# Fitting a nanobody to a Dexdertvirus tail assembly chaperone

How do you grip a surface that mixes aromatic rings, small alanines and charged side chains? That is the problem posed by this largely helical site on the Dexdertvirus tail assembly chaperone. A binder has to cover the greasy parts while leaving polar groups a partner or access to water.

Target sequence: MTVPYLPTTPLPELLTLVDQNTAAHVAWFYRPSLGYRPGSFIEKLIGAIANADLTNRAKLSLAFPEYVAAVTAAADYNGGLEELALIARGERR

Starting nanobody: QLQLVESGGGLVQAGGSMRLSCAASRNIELVEVGWHRQAPGKQRELVAKIVGVSTKYADSVKGRFTISRDNTKNTVYLQMNSLKVEDTAVYYCAAKDYYSNEEYWGQGTQVTVSS

In silico complex, binder last:
């Protein structure tokens, strides 16, 4: 079983886990103009993922793979935040 | 390699305000950045940190200090209001790369609060 945020996952493959709402929430977290604010639980979850070490991100990915994938894309891939913004607007292709 | 340079420290009267700056050598928009301080004879402690929209503060500074980021300048700030003598310390900027577990530290800037 491969954790989605590992370096061996190409960005397009990683982003297949990320729906429009997840993308908008995580994009908002890093740059608010690129998305929209989630509810309190999801906002705190994104914060926890962003502050987690690799071991805890792996644990979180078992329950919230789409959010871990989105945070990983934003933080660990060149251009990842911009791709999330496209997904959030329905423009990714 | 990420380089961090603190500035803005100095001498200030109790009750006063001061803003510290942490200039980074590259974009830090997606990076966890924090301010730590070390008073004479004490262990270094986290003062504030920021990643995305998430901020965290030590209880001793909550309500008085504000961490912020200006991504156009690759700079993180610590606004310190209502300063107390116990805030006297060397303040360090630190950044953490969770993927590599690497930490980067500045050289520190002295803040001295006089009564």
């Amino acid at each position: 079983m491969t954790v989605p945020y590992l370096p061996t996952t190409p960005l397009p493959e990683l982003l297949t886990l990320v729906d429009q709402n997840t993308a908008a929430h995580v994009a908002w977290f890093y740059r608010p103009s690129l998305g929209y604010r989630p509810g309190s639980f999801i906002e705190k979850l994104i914060g926890a993922i962003a502050n987690a070490d690799l071991t805890n991100r792996a644990k979180l990915s078992l329950a919230f793979p789409e959010y871990v994938a989105a945070v990983t894309a934003a933080a660990d891939y060149n251009g990842g935040l911009e791709e999330l913004a496209l997904i959030a607007r329905g423009e990714r292709r | 390699q990420l380089q961090l340079v603190e500035s803005g420290g100095g001498l200030v009267q109790a009750g006063g305000s001061m803003r510290l700056s942490c200039a980074a050598s590259r974009n830090i928009e997606l990076v966890e950045v924090g301010w730590h301080r070390q008073a004479p004879g004490k262990q270094r402690e986290l003062v504030a940190k920021i990643v995305g929209v998430s901020t965290k503060y030590a209880d001793s500074v909550k309500g008085r200090f504000t961490i912020s980021r200006d991504n156009t300048k690759n700079t993180v700030y610590l606004q310190m209001n209502s300063l107390k003598v116990e805030d006297t310390a060397v303040y360090y900027c630190a950044a953490k790369d969770y993927y590599s577990n690497e930490e980067y530290w500045g050289q520190g800037t002295q803040v001295t609060v006089s009564s």

Every structure and every effect on binding here comes from computation, not experiment. Residues are numbered sequentially along each chain, not by an antibody scheme.

The nanobody starts with all three binding loops, CDR1, CDR2 and CDR3, on the target. Each variant makes one or two swaps in the template, the best design so far, and is compared with it.

## G52->Y and S54->V

Do G52->Y and S54->V damage the interface?

Prediction: Yes, binding likely suffers badly.

In the template's CDR2, G52 grazes target F29 and Y30, while S54 rests against F29. The variant has no reliable docked position. Tyrosine may not fit where glycine sits, but the two swaps cannot be judged separately.

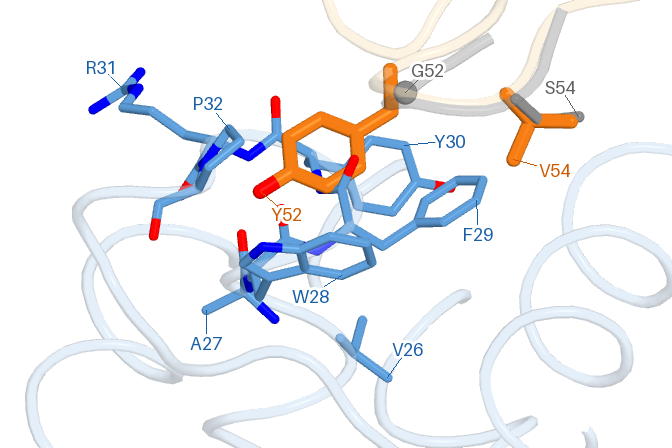
G52->Y and S54->V overlaid on the template's pose near target F29 and Y30, with old side chains gray, new ones orange and target residues blue. Dashes in these pictures mark polar contacts in a single prediction; the discussion ignores those that don't recur across predictions.

## L30->Y and S54->F

Do L30->Y and S54->F help or harm binding?

Prediction: They harm it, severely.

Binder L30, in CDR1, lies against target Y30 and A75, and binder S54 against target F29. With rings at both positions, the nanobody cannot be placed confidently. Crowding at either is a possible cause.

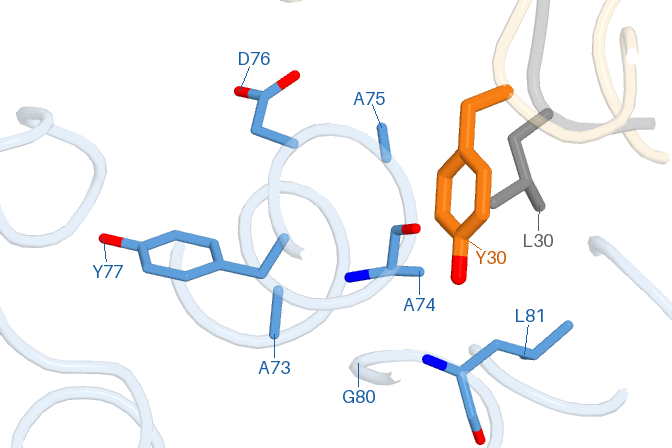
L30->Y overlaid on the template's pose near target A74, A75 and L81.

## E29->R and Y98->S

Does binding survive E29->R and Y98->S intact?

Prediction: No, it weakens sharply.

CDR1's E29 forms a salt bridge with target R31, and CDR3's Y98 touches target A52. Arginine would set positive charge against positive charge, while serine removes a ring. Either might explain why no convincing complex emerges.

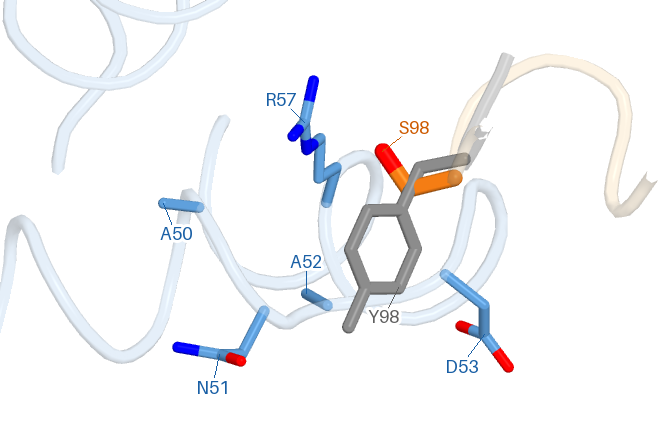
Y98->S overlaid on the template's pose near target A50, A52 and R57.

## L30->T

What is the binding outcome of L30->T?

Prediction: A large improvement.

Leucine offers only nonpolar contact with target Y30 and A75. Threonine still touches Y30, settles against target A74 and hydrogen-bonds to its backbone. Binder E29 also gains packing against target R31. A small polar side chain probably suits this spot because it can satisfy a backbone group that leucine cannot. This variant becomes the template.

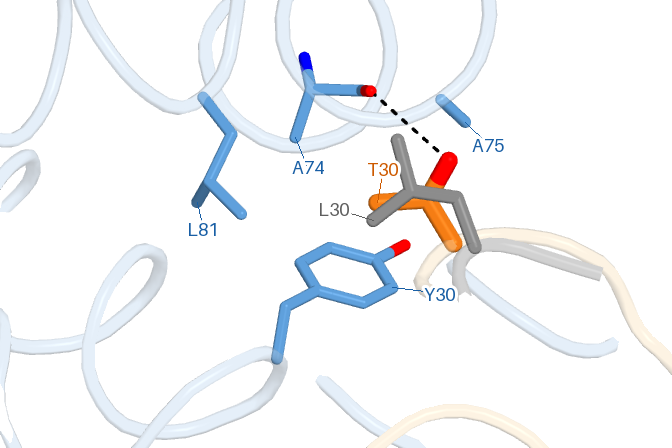
L30->T beside target Y30, A74, A75 and L81.

## V31->K and K49->S

What is the effect of V31->K and K49->S on binding?

Prediction: Positive.

CDR1's V31 has no consistent partner, whereas the longer lysine hydrogen-bonds to the backbone of target A75. In CDR2, serine gives up K49's hydrogen bond to target N51. Binder Y99 also loses contact with target L54. Neither swap can claim the gain alone, and both enter the template.

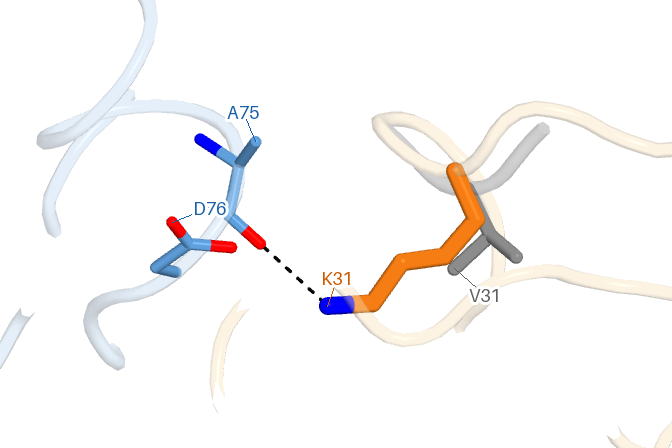
V31->K beside target A75 and D76.

## E32->T and G52->F

What should we expect from E32->T together with G52->F?

Prediction: Expect much weaker binding.

Binder E32, in CDR1, only brushes target A50 and N51, as binder G52 does target F29 and Y30. The variant finds no dependable binding position. A ring replacing glycine is again a suspect, though threonine may contribute.

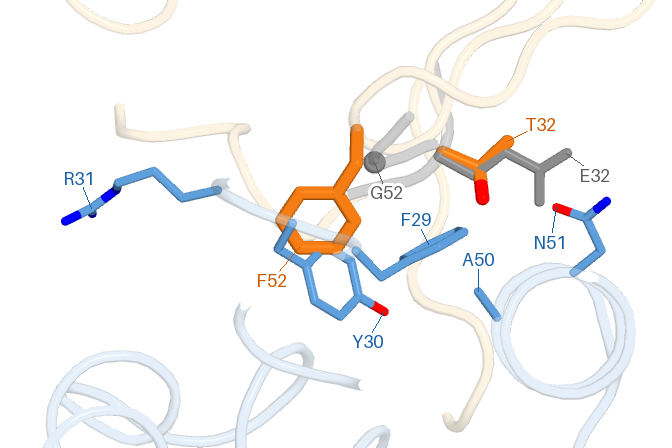
G52->F and E32->T overlaid on the template's pose near target F29, Y30, A50 and N51.

## T30->M

Does T30->M damage the interface?

Prediction: Yes, binding likely suffers.

Methionine keeps threonine's current contacts with target Y30, A74 and L81 and adds A75. However, the hydrogen bond to the A74 backbone disappears, as does binder K31's bond to target A75. Extra greasy surface seems a poor exchange for the hydroxyl.

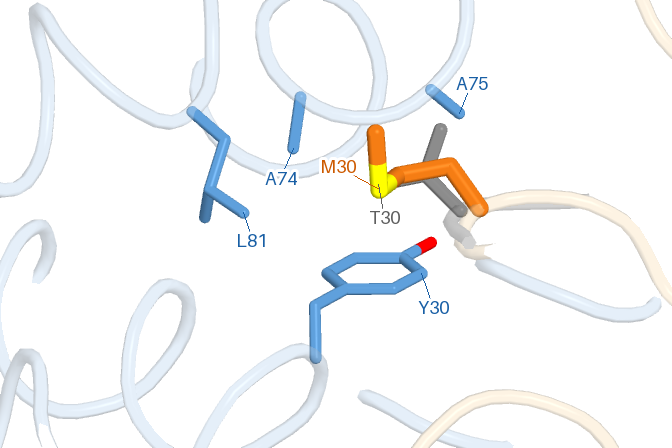
T30->M beside target Y30, A74, A75 and L81.

## Y99->F and N101->P

Do Y99->F and N101->P help or harm binding?

Prediction: Neither, really.

In CDR3, Y99 lies against target P7 and D76. Phenylalanine keeps D76 and trades P7 for target Y5, L6 and T72, while binder Y98 picks up target A50. Binder position 101 has no lasting contact either way. The new packing appears no better than the old, so the template stays.

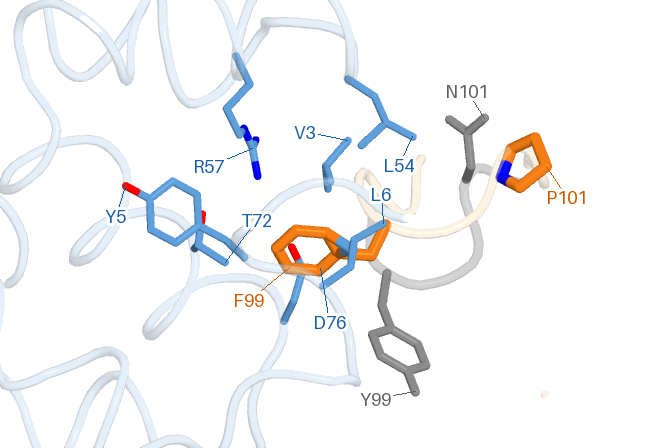
Y99->F and N101->P with target Y5, L6, T72 and D76.

## T30->Y

Does binding survive T30->Y intact?

Prediction: No, it weakens greatly.

The new tyrosine touches target Y30, A74, A75 and L81 and hydrogen-bonds to target R31. As with methionine, the bonds from binder positions 30 and 31 to the target backbone are lost. Leucine, methionine and tyrosine all trail threonine, suggesting that a hydroxyl pays here when it sits on a short side chain.

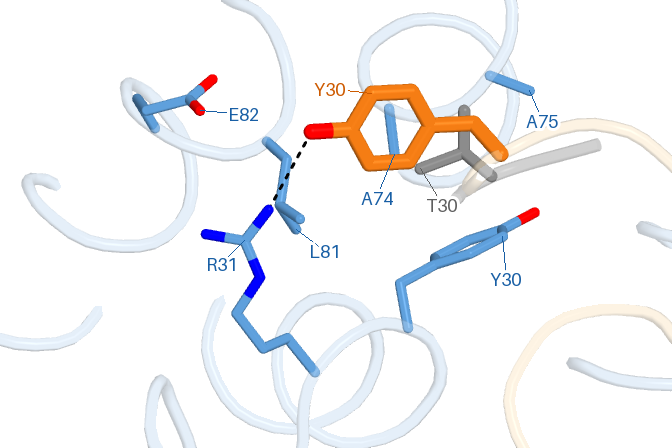
T30->Y beside target Y30, R31, A74 and L81.

## Y99->I

What is the binding outcome of Y99->I?

Prediction: No meaningful shift.

Isoleucine meets target P7 and D76 just as tyrosine does. This position apparently needs neither a ring nor a hydroxyl to supply that packing. The template keeps Y99.

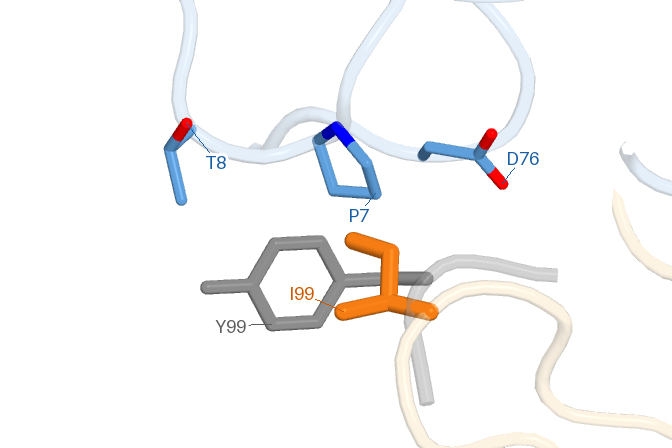
Y99->I beside target P7, T8 and D76.

## K56->H and Y98->I

How do K56->H and Y98->I affect binding?

Prediction: Neutral.

Histidine loses the faint contact between CDR2's K56 and target N51. Isoleucine leans on target L54 and R57, where tyrosine meets A52 and D53. Binder K31 gains a salt bridge to target D76, and binder D97 no longer sits close to that like charge. These seemingly favorable changes bring no net gain, and neither swap is kept.

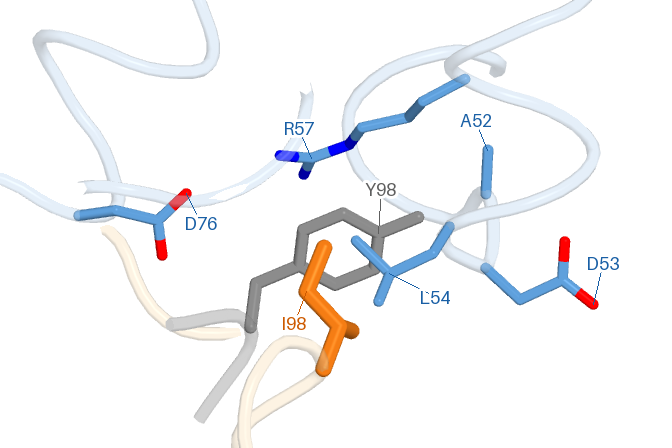
Y98->I beside target A52, D53, L54 and R57.

## Y98->W

What should we expect if Y98->W is applied?

Prediction: Expect roughly unchanged binding.

Tryptophan leaves target A52 and D53 to spread across A50, R57, V71, A75 and D76. Meanwhile, binder K31 loses its hydrogen bond to the target backbone. The changes may offset each other, and Y98 stays.

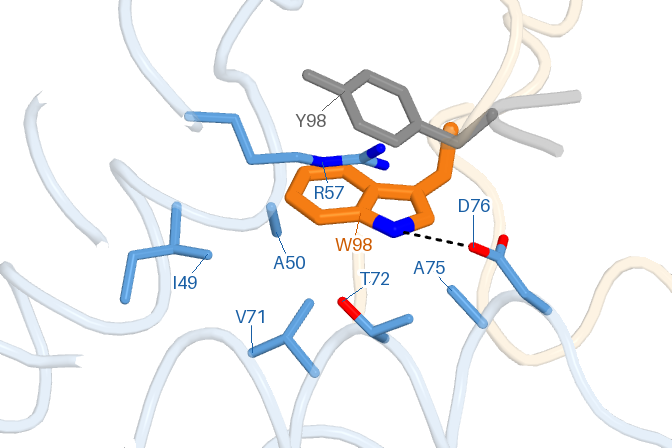
Y98->W beside target A50, R57, V71, A75 and D76.

## E32->K

Does E32->K damage the interface?

Prediction: No, it likely benefits binding.

Glutamate hardly reaches target A50 and N51, but lysine hydrogen-bonds to N51. Binder Y98 leaves target A52, gains contact with I49 and A50, and hydrogen-bonds to the I49 backbone. The close approach of binder D97 to target D76, both negative, also disappears.

Together these changes plausibly outweigh the loss of binder K31's bond to target A75. K32 joins the template.

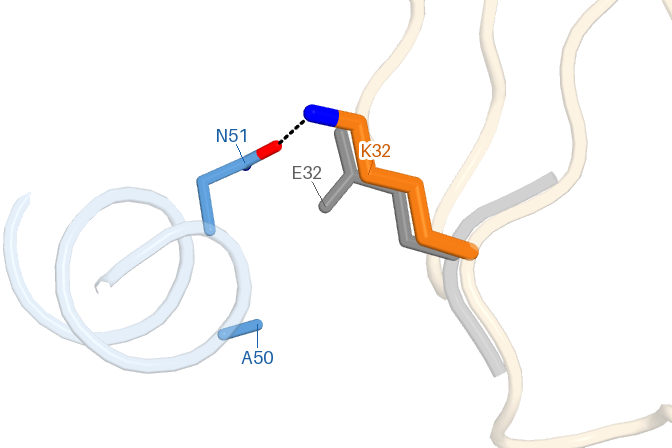
E32->K beside target A50 and N51.

## E29->Y

Does E29->Y help or harm binding?

Prediction: It harms it.

Both side chains lie against target R31, but only glutamate forms a salt bridge with it. Since the packing persists, the missing negative charge is the likely cause.

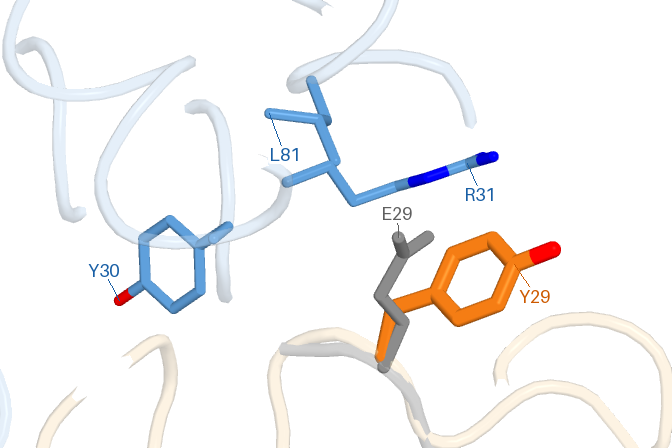
E29->Y beside target Y30, R31 and L81.

## G52->K

Does binding survive G52->K intact?

Prediction: No, it weakens drastically.

Glycine's light touch on target F29 and Y30 gives way to a complex that cannot be modelled with confidence, and this time no second swap shares the blame. There may be no room for a large side chain, or CDR2 may need a backbone shape that glycine adopts most easily.

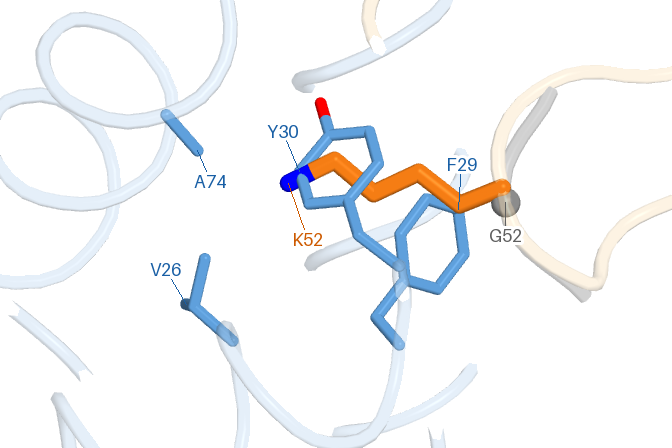
G52->K overlaid on the template's pose near target V26, F29, Y30 and A74.

## V53->Y

What is the binding outcome of V53->Y?

Prediction: A large reduction.

At this CDR2 position, both valine and tyrosine nestle against target W28, F29 and P32, and both make a backbone-to-backbone hydrogen bond with F29. The contacts do not explain the drop.

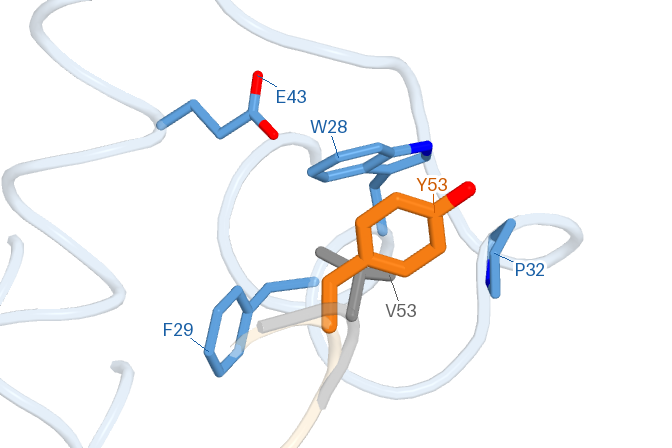
V53->Y beside target W28, F29, P32 and E43.

## K56->Y and Y98->Q

What is the effect of K56->Y and Y98->Q on binding?

Prediction: Neutral.

Binder position 56 again loses its slight contact with target N51. Y98 by now covers target I49, A50, R57, V71, T72, A75 and D76. Glutamine exchanges that packing and the I49 hydrogen bond for bonds to the backbones of target A50 and A52.

Elsewhere, binder T30 gains contact with target L81, binder K31 regains its bond to target A75, and binder Y99 switches from hydrogen bonding to packing with target D76. These gains may compensate for the lost ring. The template is unchanged.

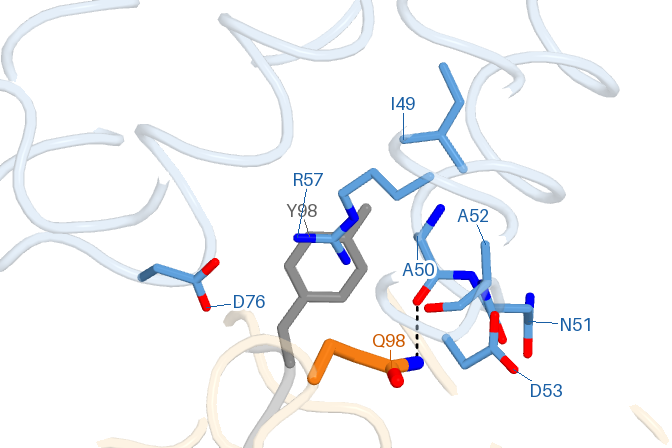
Y98->Q beside target I49, A50, A52 and R57.

## V51->T and G52->I

What should we expect from V51->T together with G52->I?

Prediction: Expect far weaker binding.

In CDR2, V51 sits against target F29 and A50, and G52 skims target F29 and Y30. No trustworthy placement emerges for the variant. Losing glycine could be enough, judging by G52->K, so the effect of V51->T remains unknown.

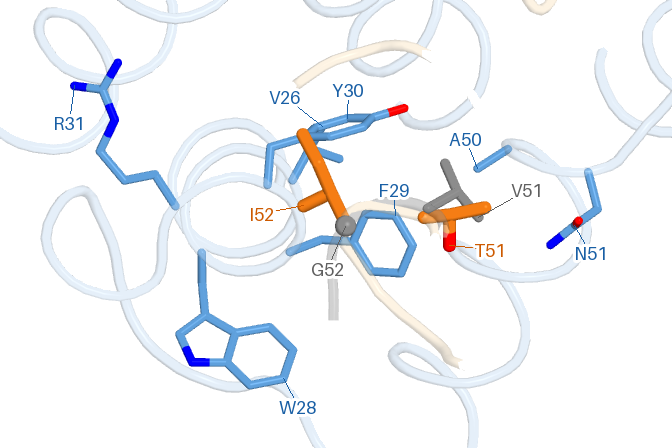
V51->T and G52->I overlaid on the template's pose near target F29, Y30 and A50.

## The resulting design

The best design carries L30->T, V31->K, E32->K and K49->S. It is predicted to bind far better than the start, with a confidently modelled interface.

Final sequence: QLQLVESGGGLVQAGGSMRLSCAASRNIETKKVGWHRQAPGKQRELVASIVGVSTKYADSVKGRFTISRDNTKNTVYLQMNSLKVEDTAVYYCAAKDYYSNEEYWGQGTQVTVSS

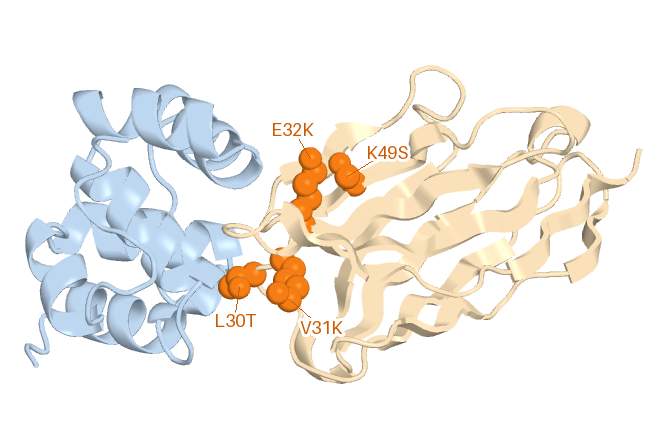
The whole final complex, with the target pale blue, the binder pale orange and side chains that differ from the start as orange spheres.

## What this target wants

In CDR1, the predictions favor well-placed polar groups: a negative charge at 29 for target R31, a compact threonine at 30 for the backbone of target A74, and lysine at 32 for target N51. Binder K31 and S49 are supported only as a pair, and neither holds a steady contact in the final model.

In CDR2, they favor keeping the small residues around target F29, especially glycine at 52 and valine at 53. Binder V51 and S54 also touch this patch, but neither is changed alone.

CDR3 contributes broad packing through Y98 and a further foothold through Y99, yet it is more forgiving. Aromatic and branched side chains are tolerated at both, as is glutamine at 98, sometimes alongside a second swap.

The predictions argue against replacing binder G52, putting bulky residues at 30 or 53, or removing the charge at 29. Touching more of the target does not by itself improve predicted binding.